User: What surface does this nanobody cover on its target, a polymer-forming cytoskeletal protein from Myxococcota, possibly a single domain of it?

Target sequence: MVRGRLDGKGDLRVEGVLEGELDLEGDVAVGPDGTLVGPLRARSIEVAGEVHGDVLAGDTVAIRAGGRVQGDVRARRIAIDDGAALHGGIEMDFDLEEDEEARR

Starting nanobody: QVQLQESGGGLVQPGGSLRLSCAASGSISSIDAVGWYRQAPGKQREPVAISLSGGRLVYAEPVKGRFTISRDNAQNKVYLQMNSLKPEDTAVYYCWLYDRYLRRFSWGQGTQVTVSS

A model of the two together, with the target as the first chain:
């Protein structure tokens, strides 16, 4: 379990319970057995488990079958598969596109 | 800003039960996630139980079947019923909540649980 803030450039896969803030430059996957409570910021985000908090991706958010997000989702592209659930708002944000390019 | 205060800890024999209570200073009816974690001396903090909106409950494997989390939104309290206690359950137990609107965690002060012969 991680509590507090985790940031960095790498990728992360959440397979258990994690409460706190995540701010990564890479990709985050919340696996089918994963539960994340708190805000999630990353480049691309895949949810097959549960997220309770806002989800902000610089590129893509994908909510897979069985995945569940309780919170607002912001990304350039958002995919919600059959059998996924989203309880919150969806926003497309072109400012995230500029920030991603600046990091290159 | 919601403040949290735990109570109900103490000394209990193996096999015994305790009920922890966590009193919140404000409404928890709109709070998406409330939970408990514990920390024993010299060990990492570990999750115990989470109560999510919609009635979903998540338990850490070592406590499944023995612990039950509940909340009383009318009284702004979160409970942890702990049955069949073992020496390995000895720890300080903390409640917490995540306020999605304020985007902020609130953390309790902790209550000691000691399971000893």
């Amino acid at each position: 379990m991680v509590r507090g803030r985790l940031d960095g450039k790498g990728d992360l896969r959440v397979e258990g319970v994690l409460e706190g803030e995540l701010d990564l430059e890479g990709d985050v996957a919340v696996g089918p057995d994963g539960t994340l409570v708190g805000p999630l910021r990353a480049r691309s985000i895949e949810v097959a488990g549960e997220v309770h908090g806002d989800v902000l991706a610089g590129d893509t958010v994908a909510i897979r079958a069985g995945g569940r997000v309780q919170g607002d989702v912001r990304a350039r592209r958002i995919a919600i598969d059959d059998g996924a659930a989203l309880h919150g708002g969806i926003e497309m944000d072109f400012d995230l596109e500029e920030d991603e390019e600046a990091r290159r | 800003q919601v403040q949290l205060q735990e109570s109900g800890g103490g000394l209990v024999q193996p096999g015994g039960s305790l009920r922890l209570s966590c009193a919140a200073s404000g409404s928890i009816s709109s709070i998406d996630a409330v939970g408990w974690y514990r920390q024993a001396p010299g060990k990492q903090r570990e999750p115990v139980a989470i109560s999510l909106s919609g009635g979903r409950l998540v338990y850490a494997e070592p406590v499944k079947g023995r612990f039950t989390i509940s909340r009383d939104n009318a009284q702004n309290k979160v409970y942890l019923q702990m049955n069949s206690l073992k020496p390995e359950d000895t720890a300080v137990y903390y409640c917490w909540l995540y306020d999605r609107y304020l985007r902020r965690f609130s953390w309790g002060q902790g209550t000691q649980v000691t399971v000893s012969s």

Model: It covers a face of strands and adjoining loops, where the target's V17, V37 and H52 lie among glycines and charged residues such as E19, E50 and D54. All structures and effects on binding here are computed predictions, not measurements. Numbering runs sequentially along each chain, without an antibody scheme. Each candidate carries a replacement in the nanobody and is compared with the baseline, the best design so far.

User: Is the nanobody predicted to bind worse after Y98H?

Model: Yes, much worse. Y98 in CDR3 lies against the target's V37, G38 and P39, and with histidine no reliable binding arrangement emerges. The smaller, more polar ring probably covers this nonpolar patch poorly.

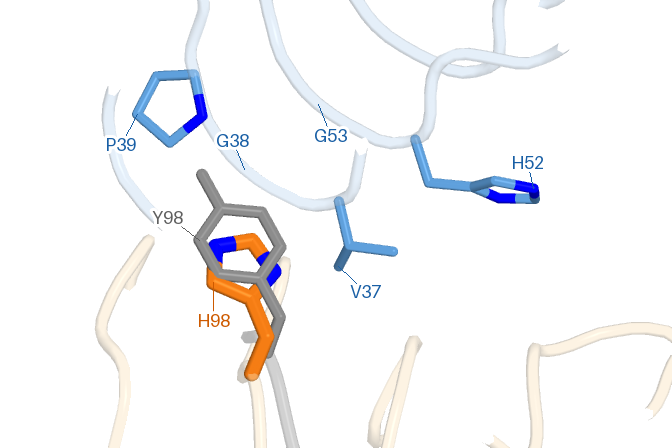
Y98H near target V37, G38 and P39, with the old side chain gray, the new one orange and target residues blue. Dashes in these pictures mark polar contacts in a single prediction; the discussion ignores those that don't recur across predictions.

User: Tell me whether W96Y gains or loses affinity.

Model: It loses predicted affinity. W96 in CDR3 spans the target's E19 and V37, whereas tyrosine leaves the docking uncertain. A single ring may be too small to cover both.

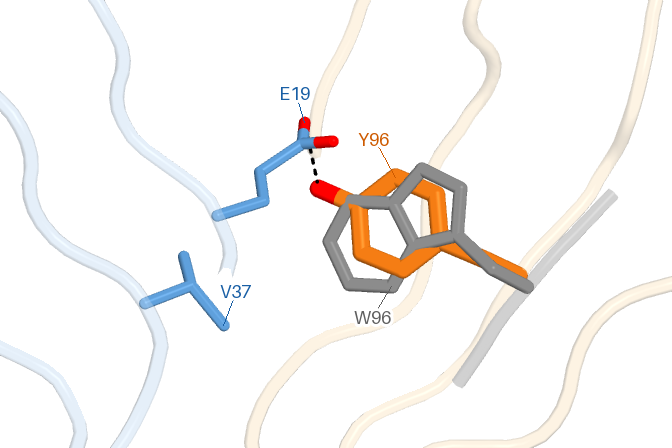
W96Y beside target E19 and V37.

User: Rate D32Y as positive, negative or null for affinity.

Model: Negative, by prediction. D32 in CDR1 rests against the target's H52 and hydrogen-bonds to it. The tyrosine variant has no dependable placement, perhaps because a bulky ring cannot reproduce that short polar contact.

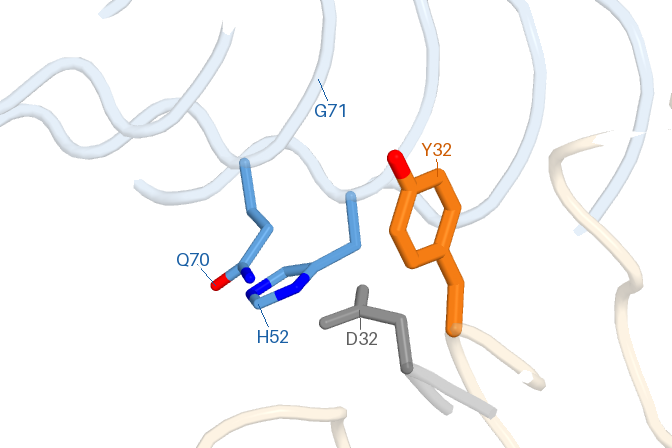
D32Y near target H52, Q70 and G71.

User: Does F105V bind worse than the baseline?

Model: Yes, it is predicted to bind far worse. F105 in CDR3 lies across the target's E19, G20, V37 and G38; valine yields no convincing complex. Glycines leave the backbone exposed to a flat ring, and valine probably cannot reach as far.

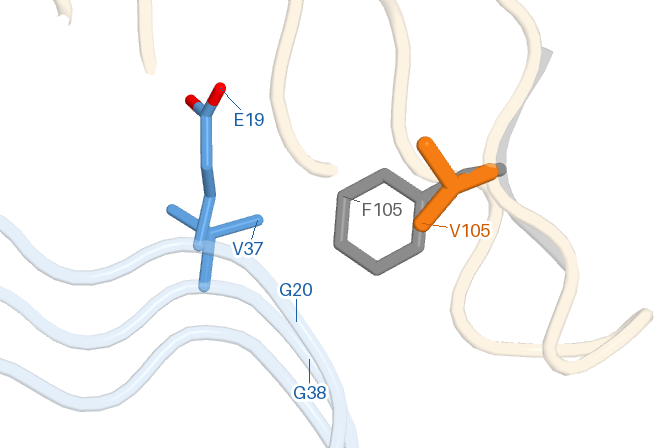
F105V, overlaid on the earlier design's pose, with target E19, G20, V37 and G38.

User: Does Y98F gain or lose affinity?

Model: It loses affinity in the prediction. Phenylalanine keeps the ring that meets the target's V37, G38 and P39, yet its binding mode is uncertain. The hydroxyl seems to matter, though the contacts don't show why.

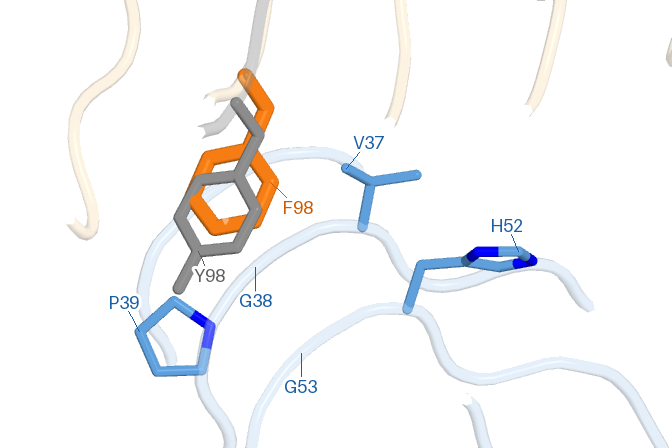
Y98F near target V37, G38 and P39.

User: How does R100W rate for affinity?

Model: Positive, as modelled. R100 in CDR3 leans on the target's G71; tryptophan keeps that contact and hydrogen-bonds to target D54. Its rigid ring and NH plausibly suit exposed backbone beside an acid.

Elsewhere, the nanobody's D32 gains a hydrogen bond to target Q70, its R103 forms a salt bridge with target D72, and its R45 leaves the like-charged target R3. R100W joins the baseline.

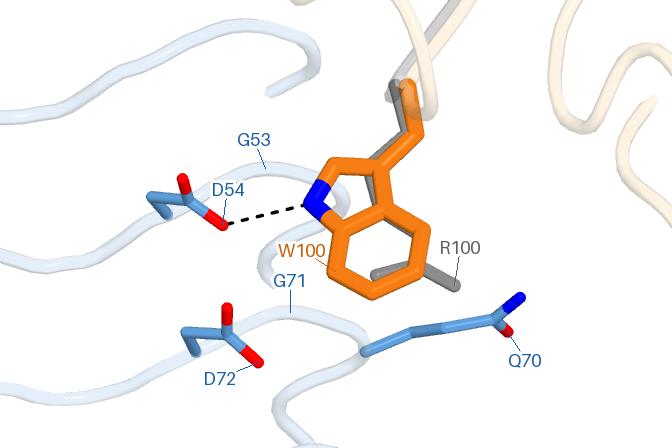
R100W among target G53, D54, Q70, G71 and D72.

User: Is binding worse after D32S?

Model: Yes, far worse in the prediction. Aspartate hydrogen-bonds to the target's H52 and Q70, which serine only grazes. New hydrogen bonds from nanobody S53 to target Q70 and nanobody W96 to target E19 do not compensate. With tyrosine also unfavorable, aspartate's size and charge seem to suit this spot.

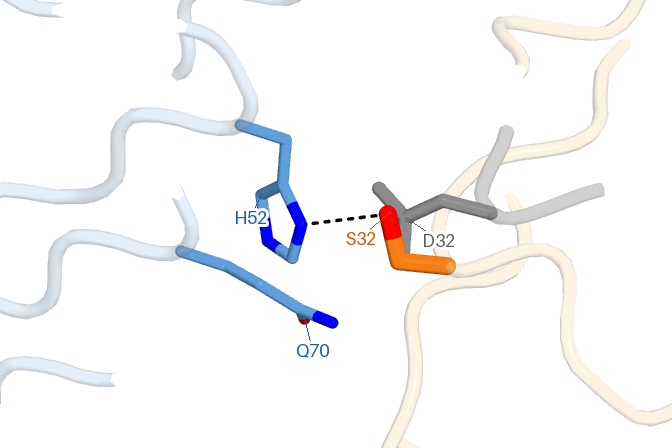
D32S beside target H52 and Q70.

User: Tell me whether Y59R gains or loses affinity.

Model: Neither; predicted affinity is about the same. At this CDR2 position, neither tyrosine nor arginine keeps a lasting contact with the target, so the baseline retains tyrosine.

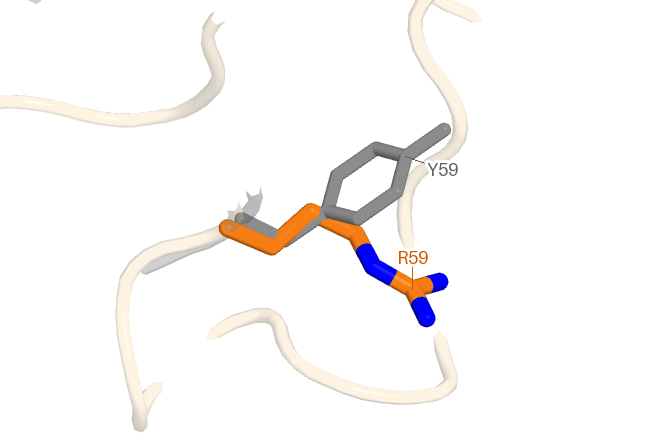
Y59R, with no target residue close enough to be drawn.

User: Is V58P positive, negative or null?

Model: Positive, the prediction says. V58 in CDR2 only brushes the target's V17 and T35, while proline settles against both, and framework P47 gains contact with target L18. Proline may hold the backbone in a shape that fits this largely nonpolar spot. The baseline now carries R100W+V58P.

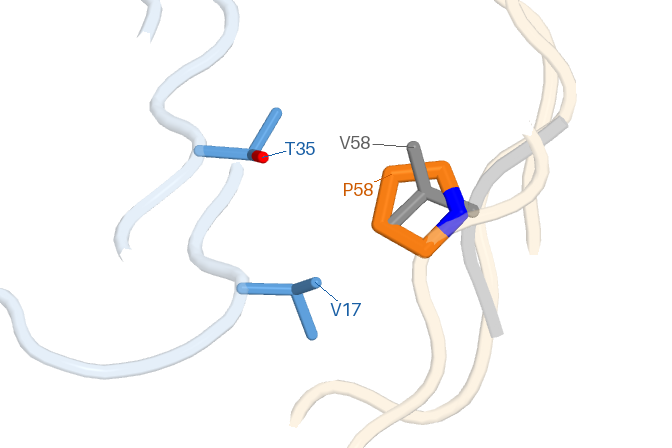
V58P beside target V17 and T35.

User: Is the nanobody a worse binder after L52R?

Model: Yes, the computed loss is large. L52 in CDR2 sits against the target's H52, and arginine gives no trustworthy pose. Although the target's acidic E50 is nearby, a long, charged chain probably fits poorly.

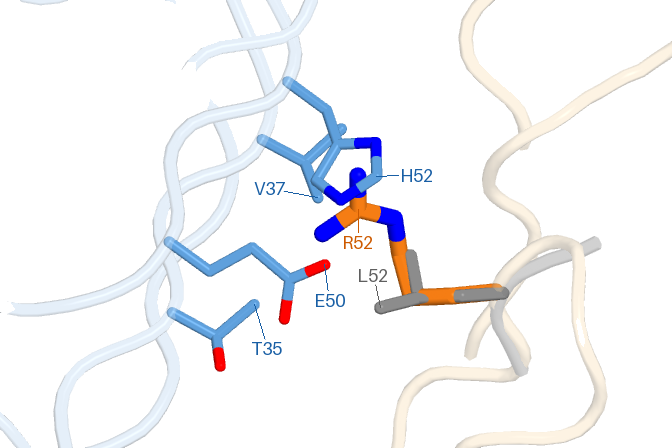
L52R, overlaid on the earlier design's pose, with target T35, V37, E50 and H52.

User: Does W96N gain or lose affinity?

Model: It loses a great deal of predicted affinity. Tryptophan covers the target's E19 and V37, but with asparagine the complex is poorly defined. As with tyrosine, the missing ring surface is the likely cause.

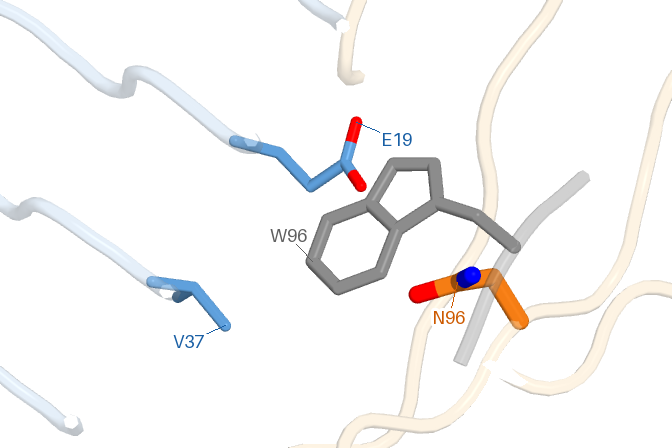
W96N beside target E19 and V37.

User: Rate R103A for affinity.

Model: Negative, as computed. R103 in CDR3 forms salt bridges with the target's D54 and D72, while alanine makes no persistent contact. Nanobody Y98 picks up target G53, but that apparently cannot replace the charge pairing.

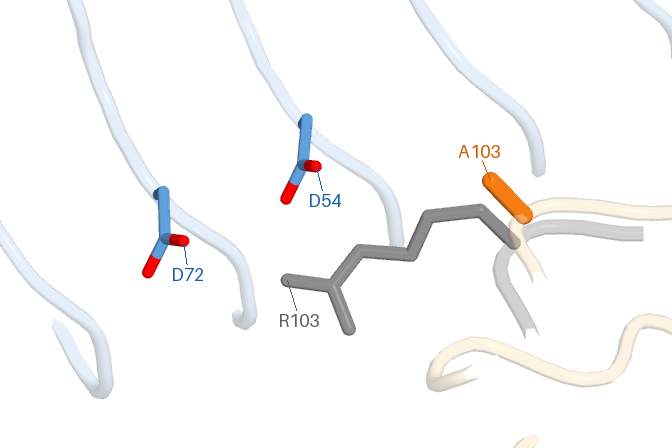
R103A near target D54 and D72.

User: Does L52V bind worse than the baseline?

Model: No, it is predicted to bind about the same. Valine touches the target's H52 as leucine does, suggesting that a compact nonpolar side chain suffices. Framework R45 trades a salt bridge with target E19 for proximity to target R3, with no clear net cost. Leucine stays.

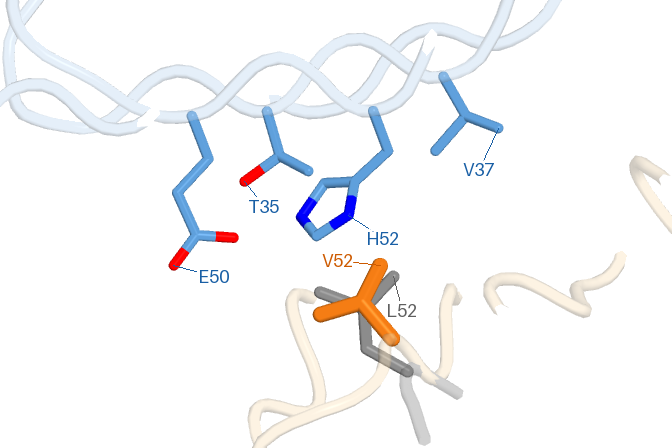
L52V near target T35, V37, E50 and H52.

User: Tell me whether L52Y gains or loses affinity.

Model: Predicted affinity falls sharply. Leucine's contact with the target's H52 gives way to an unresolved pose. Tyrosine is uncharged, so bulk alone may be enough to disturb this site.

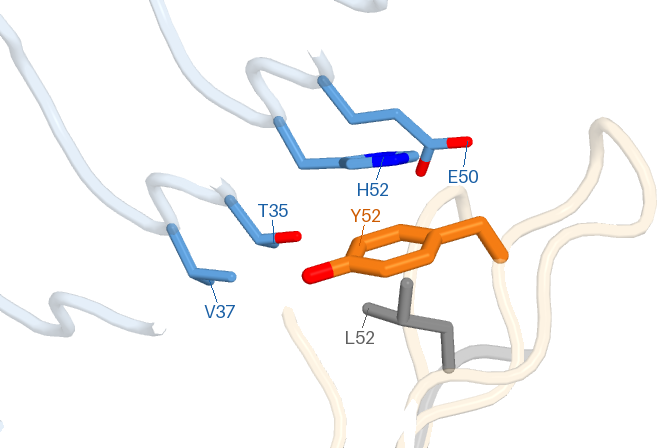
L52Y near target T35, V37, E50 and H52.

User: Is L52K positive, negative or null?

Model: Strongly negative, by prediction. Where leucine meets the target's H52, lysine leaves the nanobody without a credible placement. The substitutions here together suggest a snug space for a compact aliphatic side chain.

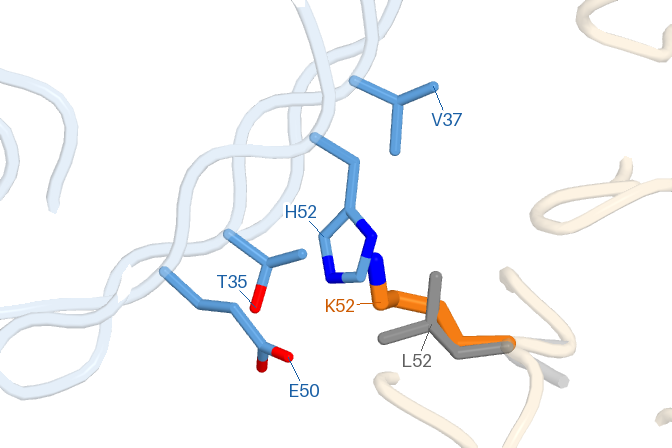
L52K, overlaid on the earlier design's pose, with target T35, V37, E50 and H52.

User: On the current baseline, is binding worse after Y59R?

Model: No, it is predicted to be better. Tyrosine only skims the target's V17, whereas arginine hydrogen-bonds to the backbone of target P32, A48 and G66 and lies against G49. Its guanidinium group suits exposed carbonyl oxygens.

CDR1 also shifts: the nanobody's I31 and A33 engage target H52 as its D32 lets go. The only sequence difference from the earlier Y59R candidate is V58P, so the neighboring proline probably positions the arginine. Y59R is carried forward.

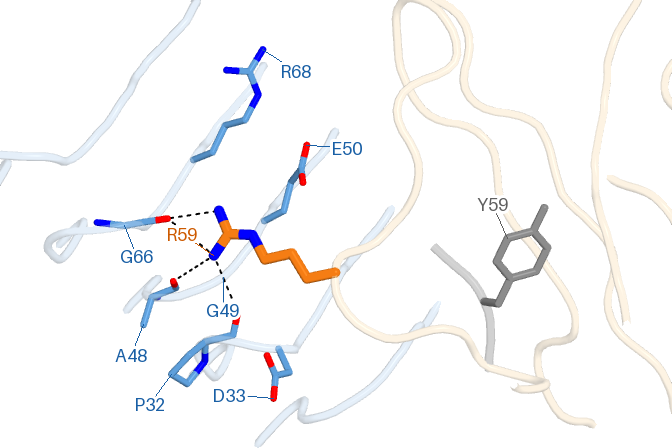
Y59R, with the old nanobody overlaid on the new pose, near target P32, A48, G49 and G66.

User: Does W96H gain or lose affinity?

Model: It loses heavily in predicted affinity. Histidine keeps the hydrogen bond and close contact that tryptophan now has with the target's E19, but loses V37. Nanobody I50 also loses target T35, and nanobody F105 loses target E21. Hydrogen bonding alone seems insufficient without the larger ring.

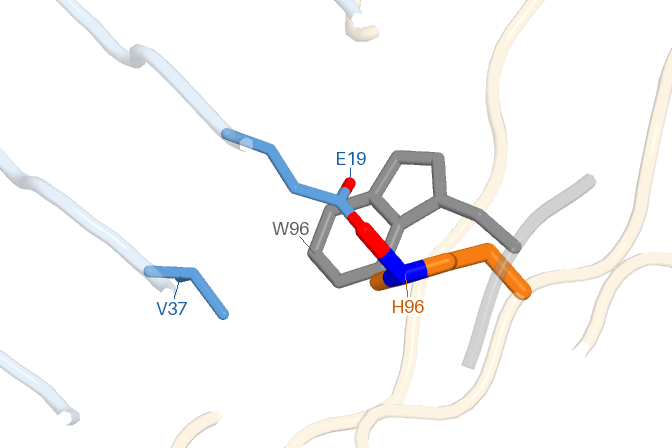
W96H beside target E19 and V37.

User: Which design is best overall?

Model: R100W+V58P+Y59R, which is predicted to bind far better than the starting nanobody and has a confidently modelled interface.

Final sequence: QVQLQESGGGLVQPGGSLRLSCAASGSISSIDAVGWYRQAPGKQREPVAISLSGGRLPRAEPVKGRFTISRDNAQNKVYLQMNSLKPEDTAVYYCWLYDWYLRRFSWGQGTQVTVSS

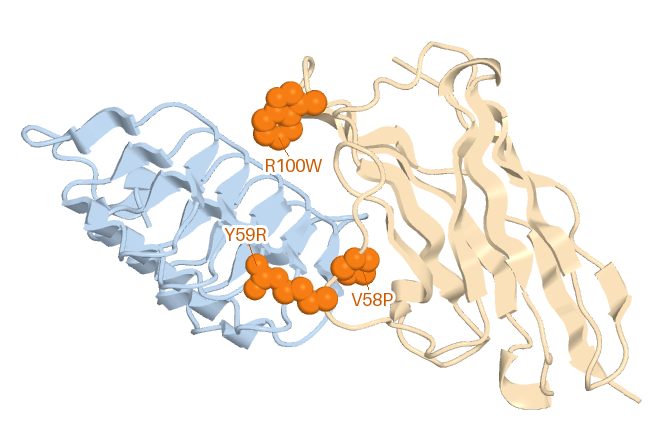
The whole final complex, with the target pale blue, the nanobody pale orange and the side chains that differ from the start as orange spheres.

User: What does this target want from a binder?

Model: The predictions favor broad aromatic cover from CDR3: W96 over the target's E19 and V37, Y98 over its V37, G38 and P39, F105 across its G20 and G38, and W100 along its G53 and G71. Nanobody R103 supplies positive charge for target D54 and D72.

In CDR2, they favor leucine or valine at 52, proline at 58 against target V17 and, alongside that proline, arginine at 59 to reach the target's backbone. In CDR1, aspartate is preferred to serine or tyrosine at 32, though both comparisons precede the shift that takes it away from target H52.

The predictions argue against smaller side chains at nanobody positions 96, 98 and 105, even the mere loss of Y98's hydroxyl, against removing the charge at 103, and against long, charged or bulky side chains at 52.